# Side-chain recognition between a minibinder and an Hpt domain

The target was an Hpt domain-containing protein from Oligoflexus.

Target sequence: MNAPAFDLNPLLEAVSGDRETMSQVISIFISSTRADVDALRDAIAKNDSKAVKSTAHHLKGSLLEMNAKALVTLALKLEQLGAAQQLAEAYPLWQELDVKLRSLVAVLNETEYRRTA

Starting binder sequence: WRFLIRKIAAADTKRGKMDYFNELNRIVRRNRGLAGEVIEAIAELDREDSGNSLIYKLMIQKVAQ

Structure prediction before any mutation:
Amino acid sequence: MNAPAFDLNPLLEAVSGDRETMSQVISIFISSTRADVDALRDAIAKNDSKAVKSTAHHLKGSLLEMNAKALVTLALKLEQLGAAQQLAEAYPLWQELDVKLRSLVAVLNETEYRRTA
Amino acid sequence: WRFLIRKIAAADTKRGKMDYFNELNRIVRRNRGLAGEVIEAIAELDREDSGNSLIYKLMIQKVAQ
Repeated sequence: MNAPAFDLNPLLEAVSGDRETMSQVISIFISSTRADVDALRDAIAKNDSKAVKSTAHHLKGSLLEMNAKALVTLALKLEQLGAAQQLAEAYPLWQELDVKLRSLVAVLNETEYRRTA
Repeated sequence: WRFLIRKIAAADTKRGKMDYFNELNRIVRRNRGLAGEVIEAIAELDREDSGNSLIYKLMIQKVAQ
């Protein structure tokens, strides 16, 4: 189980170390990036290059805030494929992004900022 | 309150943005009638500055609480 690298320190600094607020930021990240990854799959299925480009761009921004470089690279490639209208190659990249995001979310849920049942 | 929105937008760091937001949110807490306009102003920042989207969404949630 190899989760992608990430770094929460810039966001933790932004909230002055407040653990409860950091938990809220992580919740926002999880829901926002899940929504983006799902929307990206739908856009690829519809061959909607403009939606692939814009959704990948938004997802890339959120991933940059977490310093999740491996996922940033995948989102950038998908953004570039959308811009070039070359979606035939998009699905394998999306699959890799989806797997890596799920691994990242699992690790985020194990951090001290997330309660477990 | 519009002054604080400009300060949030202009701040160079996420910490600076959050500090100005905390001041803004104190005003909204004392005058809940501002919540809608403040949320829309922050949503505009979110649309213009995706590199700070997580903290803008956090701000919106805190105003709405």

All structures and binding effects described here were computed, not measured, and may be mistaken.

## Helix 4 and helix 2 of the binder

The mutant carrying N52K, S53R, L54H and K57Q seemed, in the prediction, to bind far less strongly than the starting sequence. On the binder's helix 4, L54 had rested against the target's I28, F29, E65 and M66, with K57 also leaning on I28. The mutant could not be placed reliably and was dropped. A polar histidine may have suited that largely nonpolar patch poorly, although any of the four replacements could have contributed.

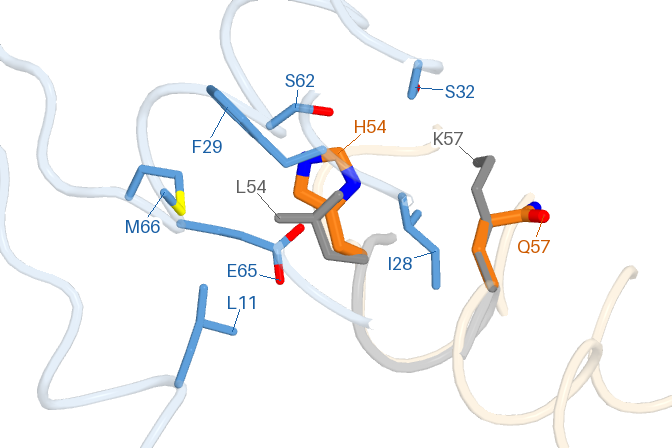
L54H and K57Q overlaid on the earlier pose near target I28, F29, E65 and M66, with old side chains gray, new ones orange and target residues blue. Only one of the repeated predictions is pictured each time, with dashes for its possible hydrogen bonds; a bond that most other predictions lack is treated as absent in the text.

The combination of K14Y, R15Q, S50D and L58I was predicted to lose much of the starting affinity. On helix 2, the binder's K14 had formed a salt bridge with target E65, and R15 a hydrogen bond with target S16. L58, on helix 4, had covered the target's T21, V25 and I28. No dependable arrangement emerged to show which replacement mattered.

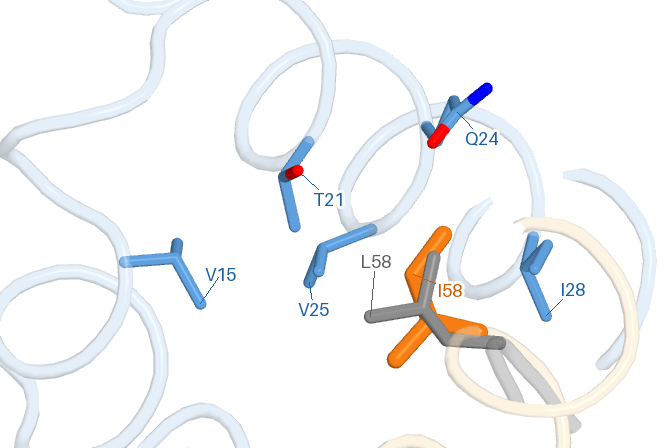
L58I beside target T21, Q24, V25 and I28.

After A9G, K14S, R30A and S53A, the modelled interface was plausibly far less stable. The binder's A9 and R30 had made no lasting contact, and S53 had bonded to target E65 through the backbone. Serine could not supply the K14 salt bridge, and glycine may have loosened helix 1, but the mutant's position was too uncertain to confirm either cause. The starting design remained the parent sequence.

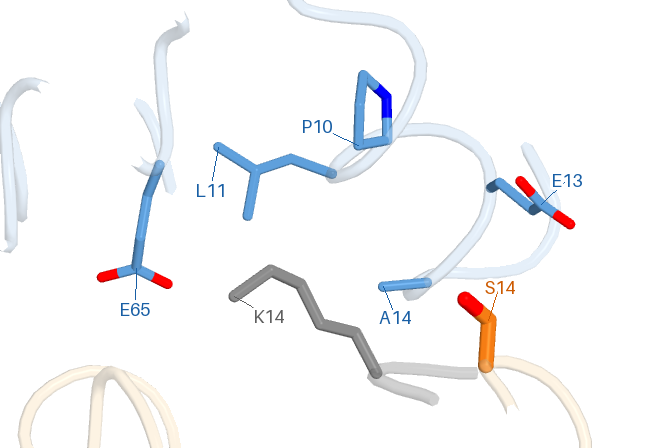
K14S overlaid on the earlier pose near target L11, A14 and E65.

## The loop and the entrance to helix 4

The S53T mutant's affinity was estimated to be higher than that of the parent sequence. Threonine kept the backbone hydrogen bond to target E65, added a hydrogen bond to target H58 and fitted against target S62. It offered a hydroxyl, as serine had, along with a methyl group that probably improved the fit. T53 was carried forward.

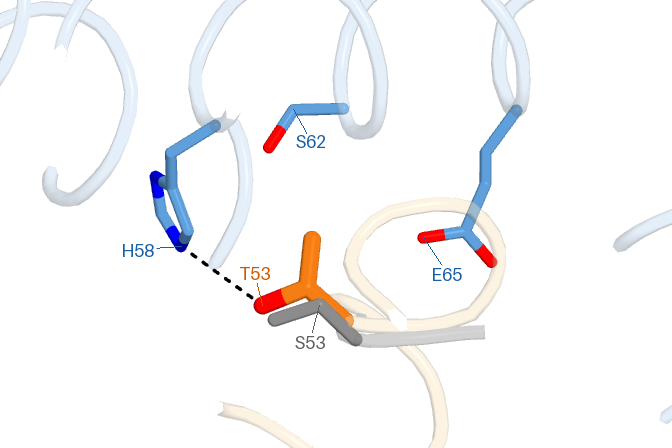
S53T with target H58, S62 and E65.

Under G51Y, the interface was expected to become much weaker. This glycine, in the binder loop before helix 4, had only grazed the target's G61 and E65. With tyrosine there, no convincing complex was found. The bulky ring may have lacked room between the loop and the target.

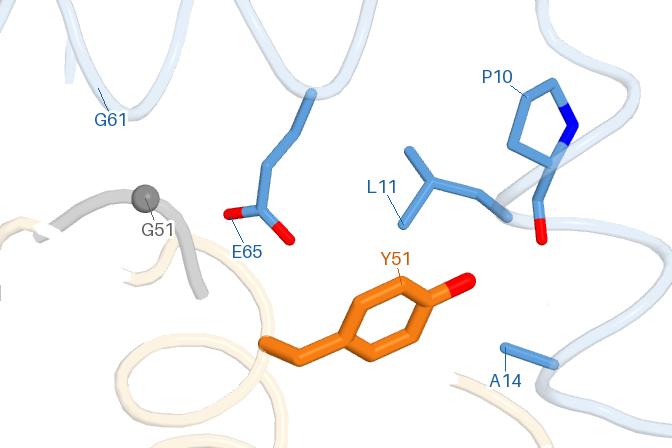
G51Y overlaid on the earlier pose near target L11, A14, G61 and E65.

With R15F, D46Q, L54F and Q61I, the modelled binder appeared to hold the target far less strongly than the parent sequence did. The binder's L54 and Q61 had both met target I28, R15 had lain against target A14, and D46 had just reached target H58 from helix 3. Phenylalanine might have been too large for the L54 site, but four replacements and an unresolved binding mode left that open.

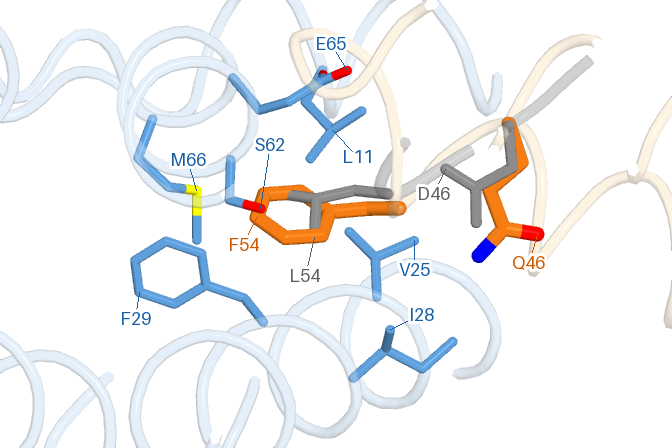
L54F and D46Q, with target V25, I28, F29, E65 and M66.

The G51E mutant was predicted to gain affinity. Glutamate reached from the loop to target L64, a contact glycine had lacked. Elsewhere, binder L58 gained contact with target Q24, while binder K14 lost contact with target L11. The loop evidently did not require glycine, and a flexible side chain may have fitted where a rigid ring could not. No salt bridge appeared for E51, which joined T53 in the parent sequence.

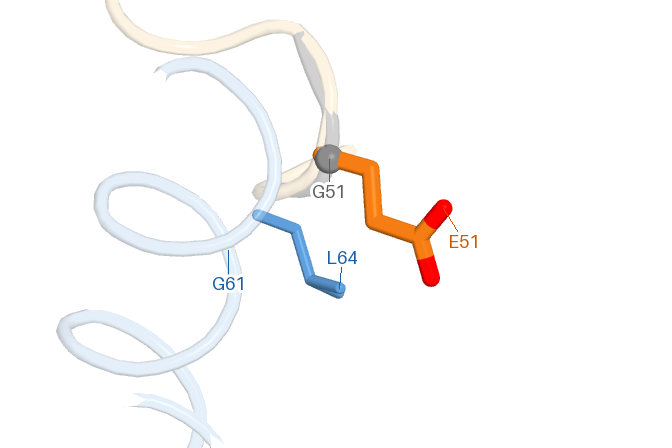
G51E beside target G61 and L64.

## The rim of the interface

Following K14A, I27E, E40R and K62F, the computed interface was plausibly more stable. Near the end of helix 4, K62 had touched and hydrogen-bonded to target T21, and F62 now lay against that residue. Alanine at binder position 14 gave up the salt bridge to target E65 and only brushed the target's own A14. Binder positions 27 and 40 had no steady contact before or after.

Binder R15 also gained contact with target E13, and I55 gained a backbone hydrogen bond to target E65, while T53 lost its bond to target H58. All four replacements entered the parent sequence. This mutant could not assign credit among them, but it showed that the salt bridge was dispensable in this setting.

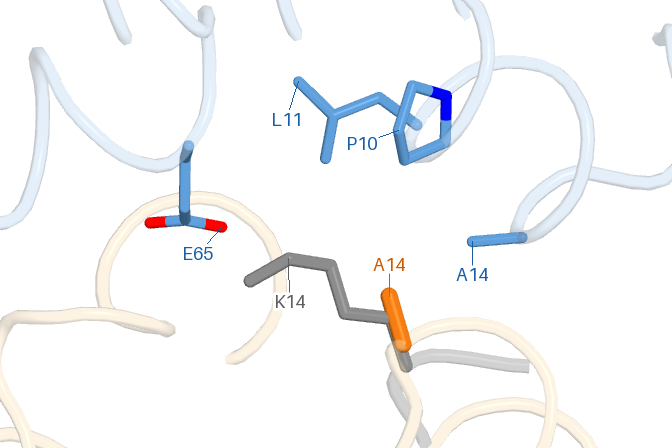
Binder K14A near the target's L11, A14 and E65.

## The loop and the face of helix 4

For the mutant with R15I, E51V, N52S and L54K, estimated affinity was far below that of the parent sequence. Binder L54 had been nestled among the target's V25, I28, F29, E65 and M66, while E51 had met target L64 and R15 had met target E13 and A14. The mutant found no well-defined position. Burying a charged lysine at the L54 site was a likely cost, though it was not isolated.

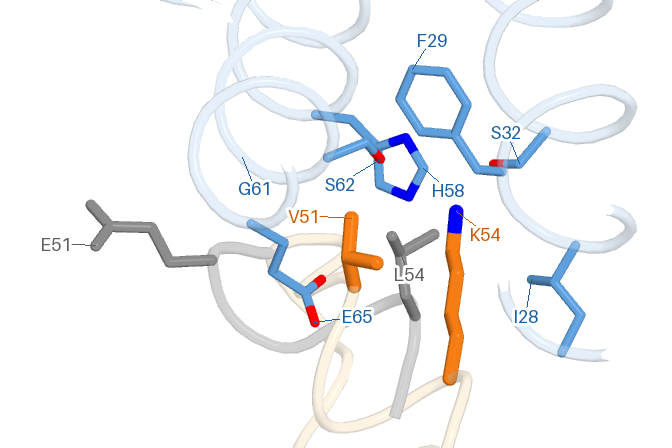
L54K and E51V overlaid on the earlier pose near target I28, F29, G61 and E65.

With the reversion T53S, the interface was predicted to weaken. Serine kept the backbone bond to target E65 and recovered the hydrogen bond to target H58, but lost the contact with target S62. Threonine's advantage therefore seemed to come from its close fit against S62 more than from bonding to H58, and T53 stayed.

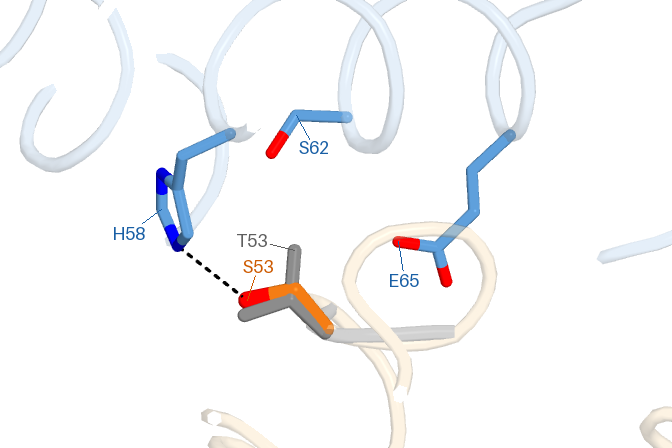
T53S with target H58, S62 and E65.

It seemed from the model that the E51D, L54V, I55F and L58M mutant bound much less strongly than the parent sequence. The binder's two leucines had shared the target's V25 and I28, and E51 had extended to target L64. The shorter valine and aspartate may have fallen short of their partners, though no trustworthy structure showed this. Keeping the helix 4 positions hydrophobic was not enough in this combination.

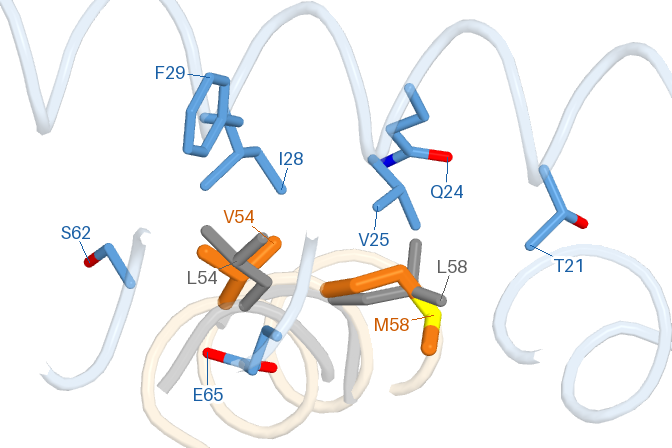
L54V and L58M near target T21, V25, I28, F29 and E65.

The mutant combining E37R, R40D, T53S and L58A was expected to lose a great deal of affinity. Binder L58 had spanned the target's T21, Q24, V25 and I28, whereas alanine merely skimmed the last two. Position 53 again lost target S62, and binder S50 lost target H58. Positions 37 and 40, on helix 3, made no steady contact. Because T53S alone had cost less, removing the leucine's nonpolar surface probably added to the loss, although the two charge reversals could not be excluded.

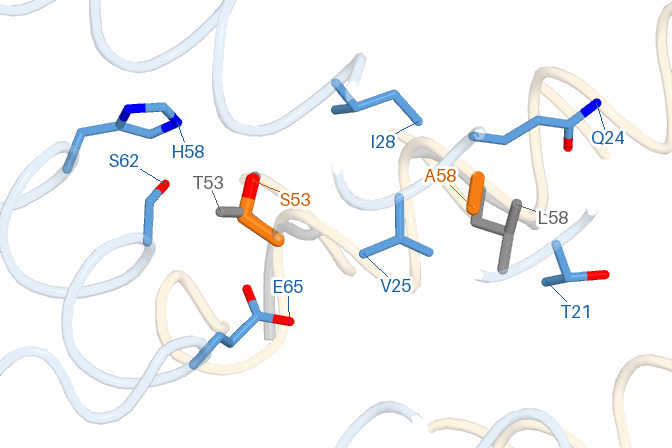
L58A and T53S with target T21, Q24, V25, I28, H58 and S62.

## Binder positions 15, 62 and 54

After R15K, the modelled interface was plausibly as stable as before. Lysine lay against the target's E13 and A14 just as arginine had, suggesting that either long, positive side chain served at this site on helix 2. The parent sequence kept R15.

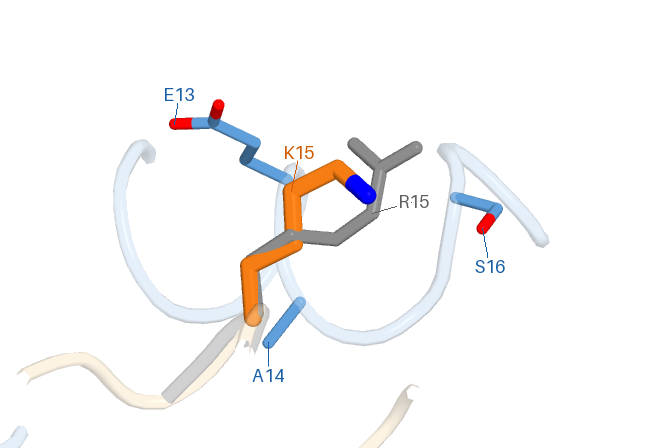
R15K beside target E13, A14 and S16.

The F62E mutant's affinity was estimated to be lower than that of the parent sequence. Phenylalanine had rested on target T21, while glutamate made only a glancing contact with target Q24. Binder R15 also lost target A14, and L58 lost target Q24. The ring probably offered the methyl group of T21 a nonpolar partner that a carboxylate could not replace.

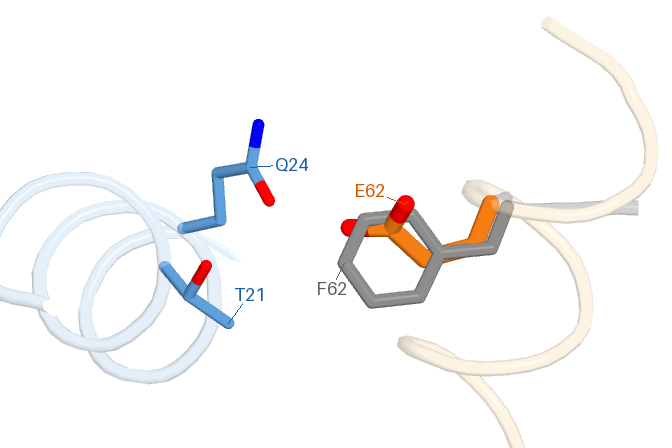
F62E near target T21 and Q24.

Under L54H alone, the interface was computed to become far weaker. Leucine had occupied the patch formed by the target's V25, I28, F29 and M66, and the histidine mutant had no reliable placement. This single replacement showed how sensitive the position was, presumably because a flat, polar ring matched neither the shape nor the chemistry of the site.

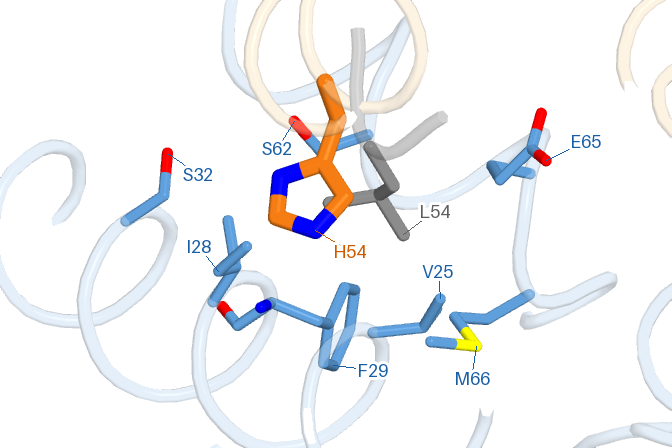
L54H with target V25, I28, F29, E65 and M66.

The F62K mutant appeared, by prediction, to bind far less strongly than the parent sequence. In place of the ring's contact with target T21, lysine scarcely reached T21 and Q24. Binder R15 lost target E13, and S50 lost target H58. Both charges had now fared worse than phenylalanine, which supported a role for K62F in the earlier combined gain. The contacts did not explain why lysine, present in earlier parents, cost so much here.

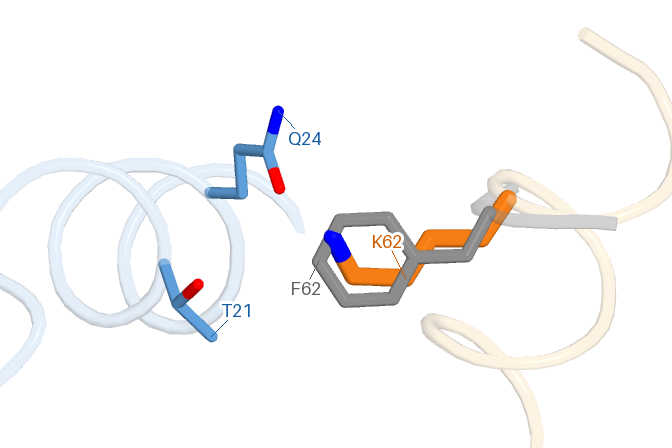
F62K near target T21 and Q24.

## The interface as a whole

The best design carried K14A, I27E, E40R, G51E, S53T and K62F. It was predicted to bind far better than the starting sequence, with a confidently modelled interface.

Final binder sequence: WRFLIRKIAAADTARGKMDYFNELNREVRRNRGLAGEVIRAIAELDREDSENTLIYKLMIQFVAQ

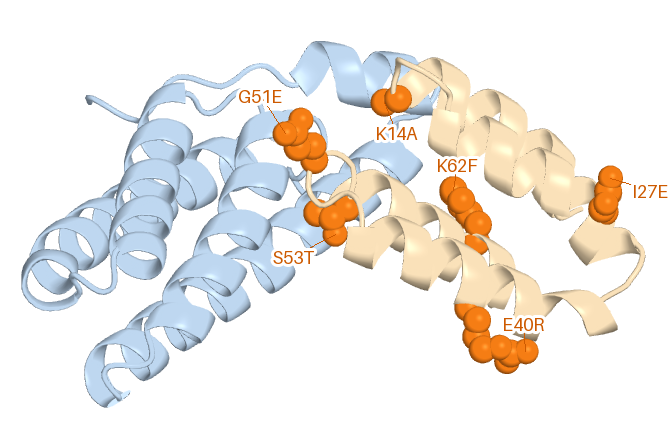
The final complex, with the target pale blue, the binder pale orange and side chains that differ from the start as orange spheres.

The predictions favored a binder that laid the nonpolar face of helix 4 across the target's T21, V25, I28, F29 and M66. That face had leucines at 54 and 58 and phenylalanine at 62, with K57 and Q61 also meeting target I28. At the start of the helix, binder residues 53 to 55 made backbone hydrogen bonds with target E65. Threonine was preferred at 53, against target S62, and glutamate at 51, against target L64. Helix 2 accepted arginine or lysine at 15 and needed no salt bridge from position 14.

The predictions disfavored histidine at binder position 54, tyrosine at 51, serine at 53, and glutamate or lysine at 62. Every other replacement of L54 or L58 also fared poorly, though only alongside other changes, so keeping both leucines was the best-supported choice.